The target is a PhiE125 gp8 family phage protein from Sphingosinicellaceae: MTLSVAPAGEDRAPLAVTLNEVKAYLRIETSDEDALLAGLVRTATSLCEAFTGQVPIVEARAVSIPADGNWHRLAPTPLRRVTGTGGLTAAGEAAAVSPEEVDLQIDFSGDGWARCRPASGAATAALTVEAGLSADWNGLPEAVRQGIMRLAAHLYTHRDADGERGPPAAIAALWRPWRRVRLS

The starting design is a minibinder of 91 residues: SVKIKVPKGKDFEVKVQDGEYYLLIQFFKDGRTGKAFLINDEIDTSIGRISPEERKEIIKALEKFVEELKKSDDPEKVFEKFRKYLRKFAR

Predicted structure:
Amino acid sequence: MTLSVAPAGEDRAPLAVTLNEVKAYLRIETSDEDALLAGLVRTATSLCEAFTGQVPIVEARAVSIPADGNWHRLAPTPLRRVTGTGGLTAAGEAAAVSPEEVDLQIDFSGDGWARCRPASGAATAALTVEAGLSADWNGLPEAVRQGIMRLAAHLYTHRDADGERGPPAAIAALWRPWRRVRLS
Amino acid sequence: SVKIKVPKGKDFEVKVQDGEYYLLIQFFKDGRTGKAFLINDEIDTSIGRISPEERKEIIKALEKFVEELKKSDDPEKVFEKFRKYLRKFAR
Repeated sequence: MTLSVAPAGEDRAPLAVTLNEVKAYLRIETSDEDALLAGLVRTATSLCEAFTGQVPIVEARAVSIPADGNWHRLAPTPLRRVTGTGGLTAAGEAAAVSPEEVDLQIDFSGDGWARCRPASGAATAALTVEAGLSADWNGLPEAVRQGIMRLAAHLYTHRDADGERGPPAAIAALWRPWRRVRLS
Repeated sequence: SVKIKVPKGKDFEVKVQDGEYYLLIQFFKDGRTGKAFLINDEIDTSIGRISPEERKEIIKALEKFVEELKKSDDPEKVFEKFRKYLRKFAR
């Protein structure tokens, strides 16, 4: 179980769909709602990640694994690299974990696996990783990008509706081939 | 106990995930609130307008929801209960 609270619109990954594209789709000619539209694209991107189990646009993510020498899967996928290492003792105090002490494997499906047993005796390795299907909108699979654009537009056109409507089935159909299913 | 720290003066979002169950709530400065659930492969979204008082009530309910998730062996039931609760704030 994870809980995240974050301000919107600060130092964030590039949008999965450009504002010009969303505005063209919605036939919006002004810039008055650019911040709202960007927020809706980011909402749609987060839902795409939740649905597919994959990060659409490359982002830095903080992950923790037990520093027990066993292999542990890193949740963000597809994994690109580990960019930072650190650790905590059992008491929760900072402990060193050097990059050389972390073994990393990325399997053919793009899942990352890491293990370490640091000399510092850290009980937990706190890693910073980068994961995502593409660095920007240009490299996203078209079905992923189209689903994000259409969901953002759907949220915009239904922003005043009394709604319990889910997104159109067409969006789920666009994303389903990209959905990762794990048996364990 | 769980406490949600609200970024002052900014649009912000709260994400809660437990396995295949996911909630995103996005709070806009203009009073709009986006809600999105993923439960059993179904995406359920809405966006509406809430008062500052309703926002505070939702934040407190989110804290309780996360606390309940920490204790529960049945996250689907906890997510569905919260989804039903939030309906009273949607238009």

The site has two parts. The target's N-terminal segment, Met1 to Ala8, pairs with the binder's first strand through backbone hydrogen bonds. Beside it, target helices present a largely hydrophobic surface to the rest of the binder's sheet, including Leu36, Thr43, Leu47, Ala50, Phe51, Leu155 and Trp175, with charged residues such as Arg159 and Arg179 nearby. All structures and outcomes here are predicted by computation, and none has been measured.

Q: What does Gly48→Tyr do in the binder's fourth strand?

A: The variant ranks about the same as the starting design, which remains the running best. Gly48 only grazes target Arg159, and the tyrosine finds no lasting partner on the target. A large ring seems to offer little when it has no surface to lie against.

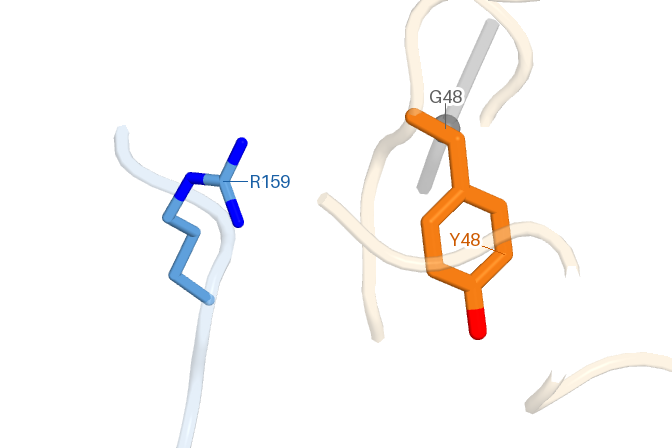
Gly48→Tyr near target Arg159, with the old side chain in gray, the new one in orange and the target in blue. Only one of the repeated predictions is pictured each time, with dashes for its possible hydrogen bonds; some don't hold up in repeat predictions, and the text doesn't count them.

Q: How does Gln17→Tyr fare in the binder's first strand?

A: The ranking hardly moves, and Gln17 stays. Both residues make a backbone hydrogen bond with target Thr2, which needs no particular side chain. The ring adds packing against Thr2, and binder Thr45 and Ile47 pick up target Leu151 and Leu155, respectively. Binder Lys10 loses its salt bridge to target Glu10, and the exchange brings no net benefit.

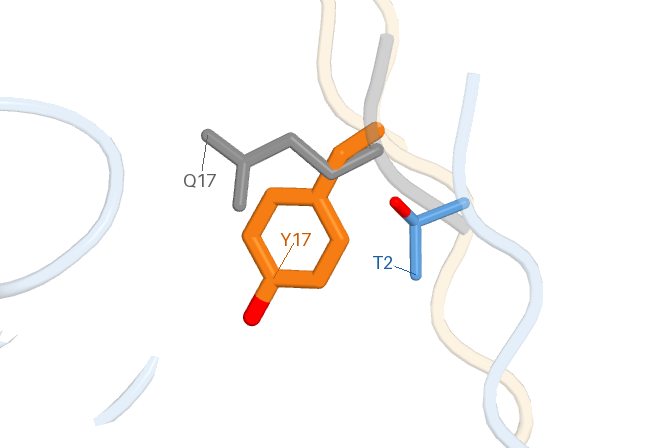
Gln17→Tyr beside target Thr2.

Q: What follows from two binder loop substitutions, Lys10→Glu and Lys29→Pro?

A: The pair ranks level with the running best and is set aside. Reversing the charge at position 10 removes the salt bridge to target Glu10, leaving a faint touch on target Pro7. Position 29 has no stable target contact in either form, while binder Ile43 gains target Ala172. The salt bridge appears dispensable, as exposed ion pairs often are.

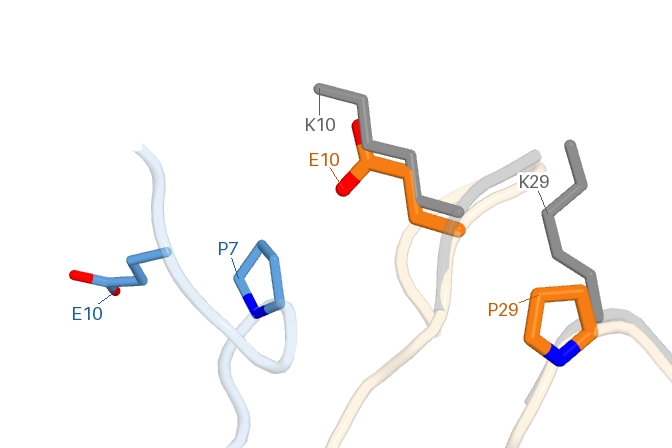
Lys10→Glu and Lys29→Pro, with target Pro7 and Glu10.

Q: What happens when Phe12→Glu in the binder's first strand joins Leu24→Phe in its second?

A: This design ranks far worse and is dropped. Beforehand, Phe12 brushes target Val5 to Ala8 and Leu24 rests against target Thr43. Afterwards the binder cannot be placed reliably, so there are no new contacts to read. The larger ring may crowd the target helix, or the new charge may disturb the binder's own packing, but this round cannot separate the two.

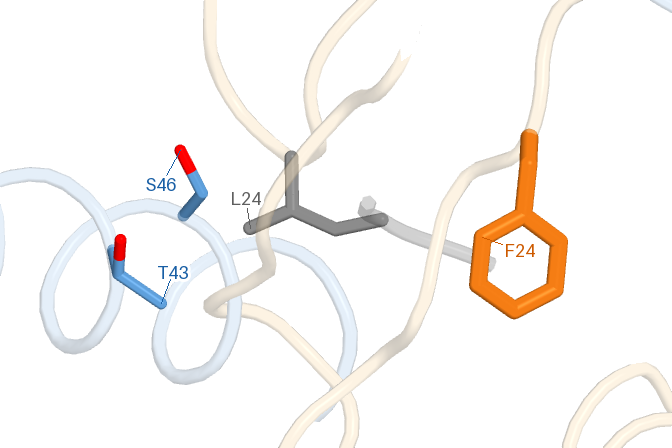
Leu24→Phe overlaid on the earlier design's pose, with target Thr43 and Ser46.

Q: What is the effect of Gly34→Val in the binder's third strand?

A: It ranks far better and becomes the running best. Glycine has no steady contact with the target, whereas valine packs against target Leu155. Valine's branched, nonpolar side chain suits this hydrophobic surface, and it also favors strand geometry much more than glycine does, so it plausibly both fills a gap and steadies the sheet. The gain comes despite a lost salt bridge between binder Glu13 and target Arg12.

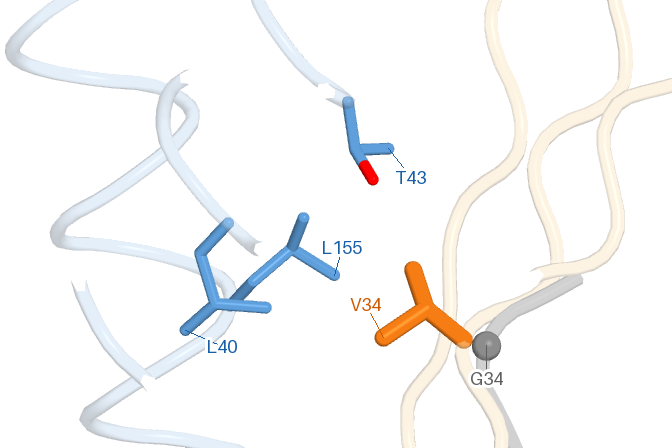
Gly34→Val among target Leu40, Thr43 and Leu155.

Q: With Val34 in place, what does Asp11→Asn do in the loop before the binder's first strand?

A: The design ranks worse, so Asp11 is retained. The backbone hydrogen bond to target Ala8 survives, and asparagine adds packing there. Farther away, binder Phe37 gains target Thr43, Leu47 and Leu155, while binder Leu24, Phe28 and Leu38 lose Thr43, Leu36 and Ala50, respectively. This suggests a less favorable seating of the sheet, though the local contacts do not explain why removing the charge would cause it.

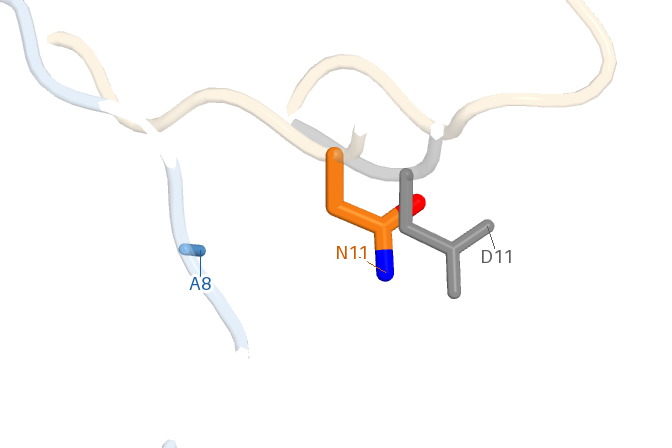
Asp11→Asn next to target Ala8.

Q: How does Ala36→Arg fare in the binder's third strand?

A: It ranks far worse, and the running best stands. Alanine's methyl group sits against target Leu47, while the arginine variant has no dependable arrangement on the target. A long, charged side chain is probably hard to accommodate in this close, nonpolar space.

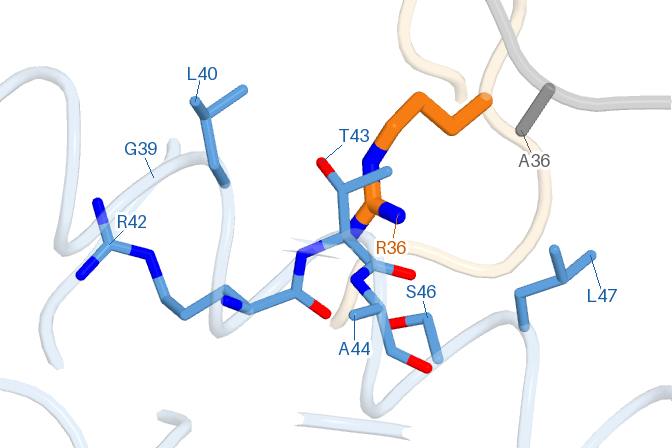
Ala36→Arg laid onto the earlier design's pose, with target residues including Leu40, Thr43 and Leu47.

Q: What about Phe28→Ala in the binder's second strand, together with Ala36→Asn?

A: Together they rank far worse, and neither is kept. In the running best, Phe28 covers target Leu36 and Gly39, and Ala36 meets Leu47. The variant yields no trustworthy complex. Losing the ring and burying a polar amide could each be costly. The result fits a need for a small nonpolar residue at position 36, without isolating it.

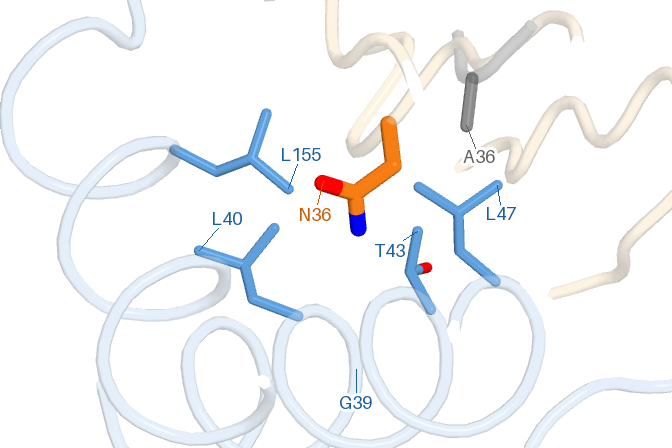
Ala36→Asn superimposed on the earlier design's pose, near target Thr43, Leu47 and Leu155.

Q: What comes of Phe12→Leu and Lys15→Glu, both in the binder's first strand?

A: The combination ranks far worse and is discarded. Phe12 has only glancing contacts with target Val5 to Ala8, and Lys15 pairs with target Ser4 through its backbone. Both roles could in principle survive, yet the variant's position on the target is uncertain. The contacts do not explain the result or single out either substitution.

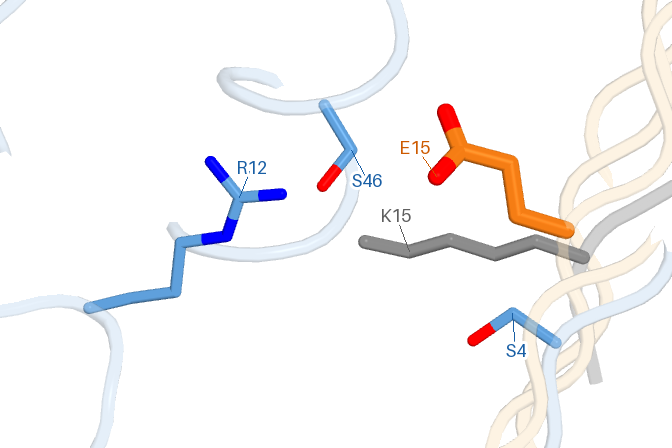
Lys15→Glu overlaid on the earlier design's pose, with target Ser4, Arg12 and Ser46.

Q: What does Arg32→Tyr do in the binder's third strand?

A: The variant ranks better and takes over as the running best. Arginine forms a salt bridge with target Glu33 and touches Leu36, but it also holds a positive charge near target Arg159. Tyrosine keeps the Leu36 contact, packs against Arg159 and hydrogen-bonds to target Asp160. Elsewhere, binder Phe28 gains target Leu40, and binder Thr45 loses its packing on Leu155. Replacing charge repulsion with a neutral ring that can pack and hydrogen-bond apparently outweighs the lost salt bridge.

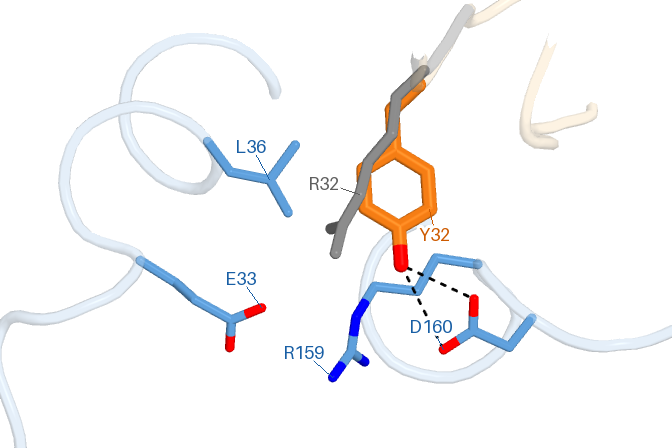
Arg32→Tyr with target Glu33, Leu36, Arg159 and Asp160.

Q: On a binder carrying Val34 and Tyr32, how do Phe12→Ala and Gln26→Asp fare?

A: They rank better, and both enter the running best. Position 12 stays in light contact with the target's N-terminal segment. In the second strand, Gln26 only skims target Ala8 and Thr43, whereas the shorter aspartate makes a hydrogen bond to Thr43. Binder Ile4 and Asp11 gain packing on target Leu3 and Ala8, respectively, while binder Pro7 loses target Pro7 and binder Leu24 loses Thr43. The hydrogen bond may help, but neither substitution is tried alone. The ring at position 12 is evidently unnecessary in this combination.

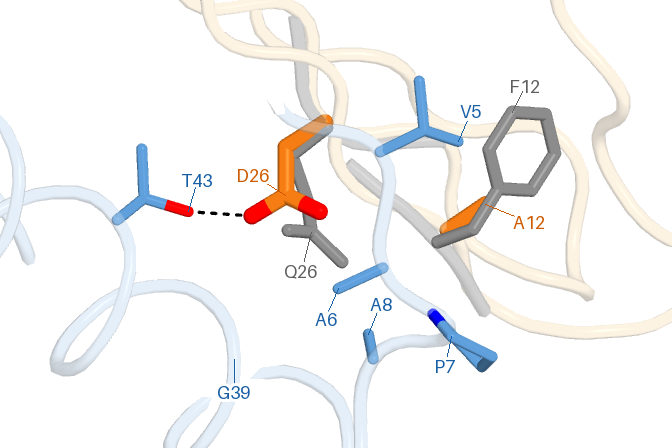
Phe12→Ala and Gln26→Asp, with target Val5 to Ala8, Gly39 and Thr43.

Q: What is the effect of Thr45→Ala in the binder's fourth strand?

A: The design ranks far worse, so Thr45 stays. Threonine touches target Leu47, Leu151 and Leu155 only lightly, yet with alanine no convincing complex emerges. Such slight contacts do not account for so large a drop. Threonine's branched shape may support the strand or occupy space that alanine leaves empty.

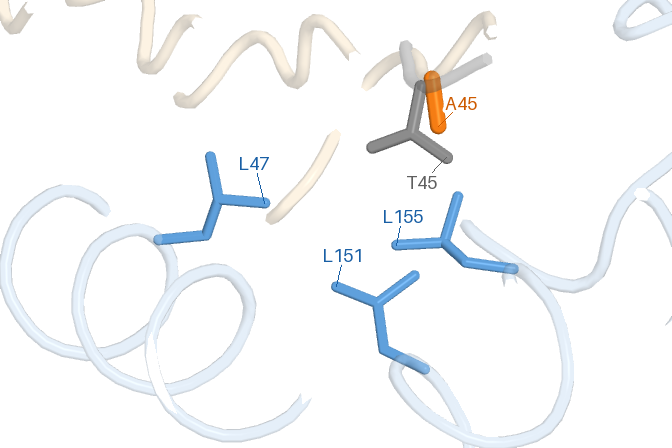
Thr45→Ala laid onto the earlier design's pose, with target Leu47, Leu151 and Leu155.

Q: What happens with Gln17→Asn in the binder's first strand and Ile47→Leu in its fourth?

A: This pair ranks far worse and is not carried forward. Before the change, Gln17 pairs with the backbone of target Thr2, and Ile47 lies against target Leu155 and Arg159. After it, the binder has no reliable placement. Both substitutions are chemically conservative, and this round alone cannot say which matters.

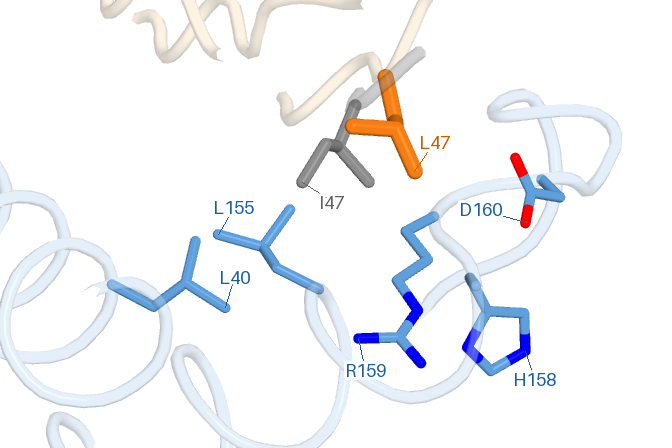
Ile47→Leu superimposed on the earlier design's pose, near target Leu40, Leu155, Arg159 and Asp160.

Q: What does the binder's Ile47→Leu do alone?

A: It ranks about even with the running best, which keeps Ile47. Leucine preserves the contacts with target Leu155 and Arg159, reaches Leu40 and adds a backbone hydrogen bond with Asp160. Meanwhile, binder Tyr32 loses its own hydrogen bond to Asp160. Either aliphatic side chain seems to serve, and the added contacts bring no clear advantage.

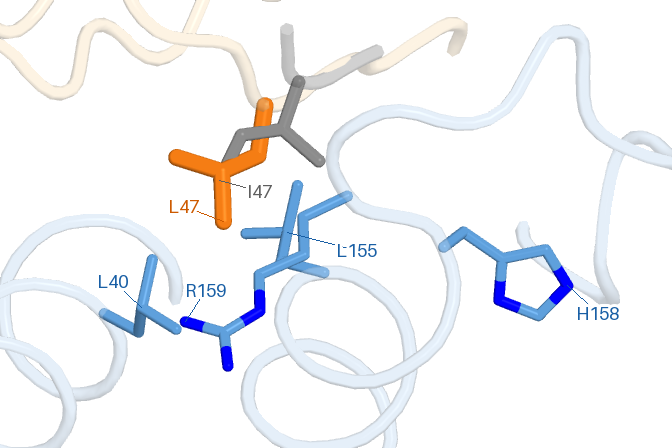
Ile47→Leu with target Leu40, Leu155, His158 and Arg159.

Q: What does the binder's Gln17→Asn do alone?

A: It ranks far worse and is rejected. Glutamine's backbone bond with target Thr2 gives way to a complex too uncertain to interpret. This substitution is therefore enough to account for the drop seen when it is paired with Ile47→Leu. Since tyrosine is tolerated here in an earlier round, glutamine's amide is unlikely to be essential. One possible reason is that glutamine and tyrosine both suit a strand better than asparagine does.

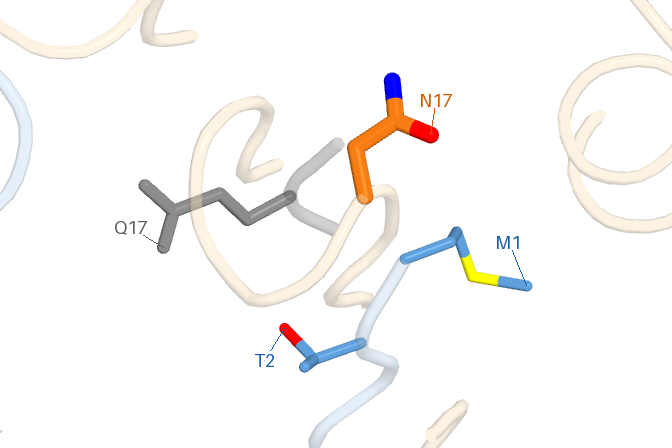
Gln17→Asn overlaid on the earlier design's pose, beside target Met1 and Thr2.

Q: How does Leu24→Gln fare in the binder's second strand?

A: The variant ranks far worse, leaving the running best unchanged. Leu24 now packs against target Ser46, and with glutamine the prediction settles on no credible arrangement. The two side chains are similar in size, so polarity is the likelier problem: an amide enclosed at an interface gives up water and needs hydrogen-bond partners in return. The earlier variant containing Phe24 hints that shape may matter too, though it carries a second substitution.

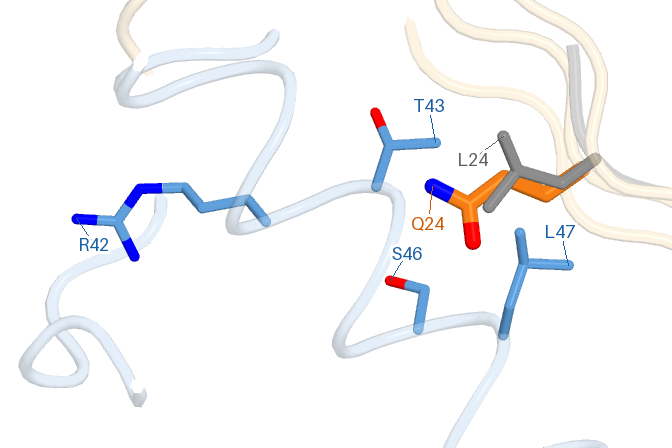
Leu24→Gln laid onto the earlier design's pose, with target Arg42, Thr43, Ser46 and Leu47.

Q: What follows from Tyr22→Phe in the binder's second strand?

A: The ranking is essentially unchanged, and Tyr22 stays. Either ring lies against target Leu47 and Ala50, suggesting that the hydroxyl contributes little. Elsewhere, binder Lys15 adds packing on target Ser4, while binder Arg83 and Arg87 come near the like charge of target Arg165.

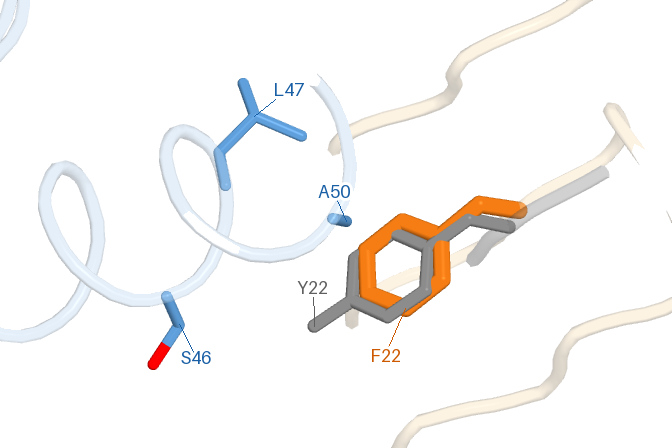
Tyr22→Phe with target Ser46, Leu47 and Ala50.

The best design overall carries Phe12→Ala, Gln26→Asp, Arg32→Tyr and Gly34→Val. It ranks far better than the start, and its interface is predicted with confidence.

Its sequence is: SVKIKVPKGKDAEVKVQDGEYYLLIDFFKDGYTVKAFLINDEIDTSIGRISPEERKEIIKALEKFVEELKKSDDPEKVFEKFRKYLRKFAR

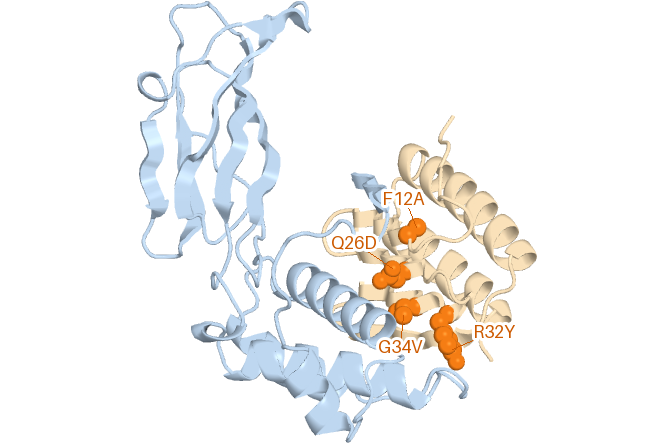
The whole final complex, with the target in pale blue, the binder in pale orange and the side chains that differ from the start as orange spheres.

Against this target, the predictions favor a binder that pairs a strand with the N-terminal segment and lays a mostly nonpolar sheet across the helices. Binder positions 11, 13, 15 and 17 supply backbone hydrogen bonds to target Ala8, Ala6, Ser4 and Thr2. Side chains still matter there: aspartate is preferred to asparagine at 11, and glutamine or tyrosine serves at 17.

On the binder's sheet, the favored pattern is valine at 34 against target Leu155, a small alanine at 36 against Leu47, an aromatic ring at 22, leucine at 24, threonine at 45, and isoleucine or leucine at 47. Binder Phe28, Leu38 and Ile43 extend the modelled hydrophobic contact, though none is changed on its own. Near target Arg159, neutral tyrosine at 32 is preferred to arginine. Aspartate at 26 offers a hydrogen bond to target Thr43 and is favored in company with alanine at 12.

The predictions argue against bulky or polar residues at binder position 36, a polar amide at 24, asparagine at 11 or 17, and trimming Thr45 to alanine. They tolerate the loss of several salt bridges, and appear to favor close nonpolar fit and residues that suit a strand over simply adding contacts.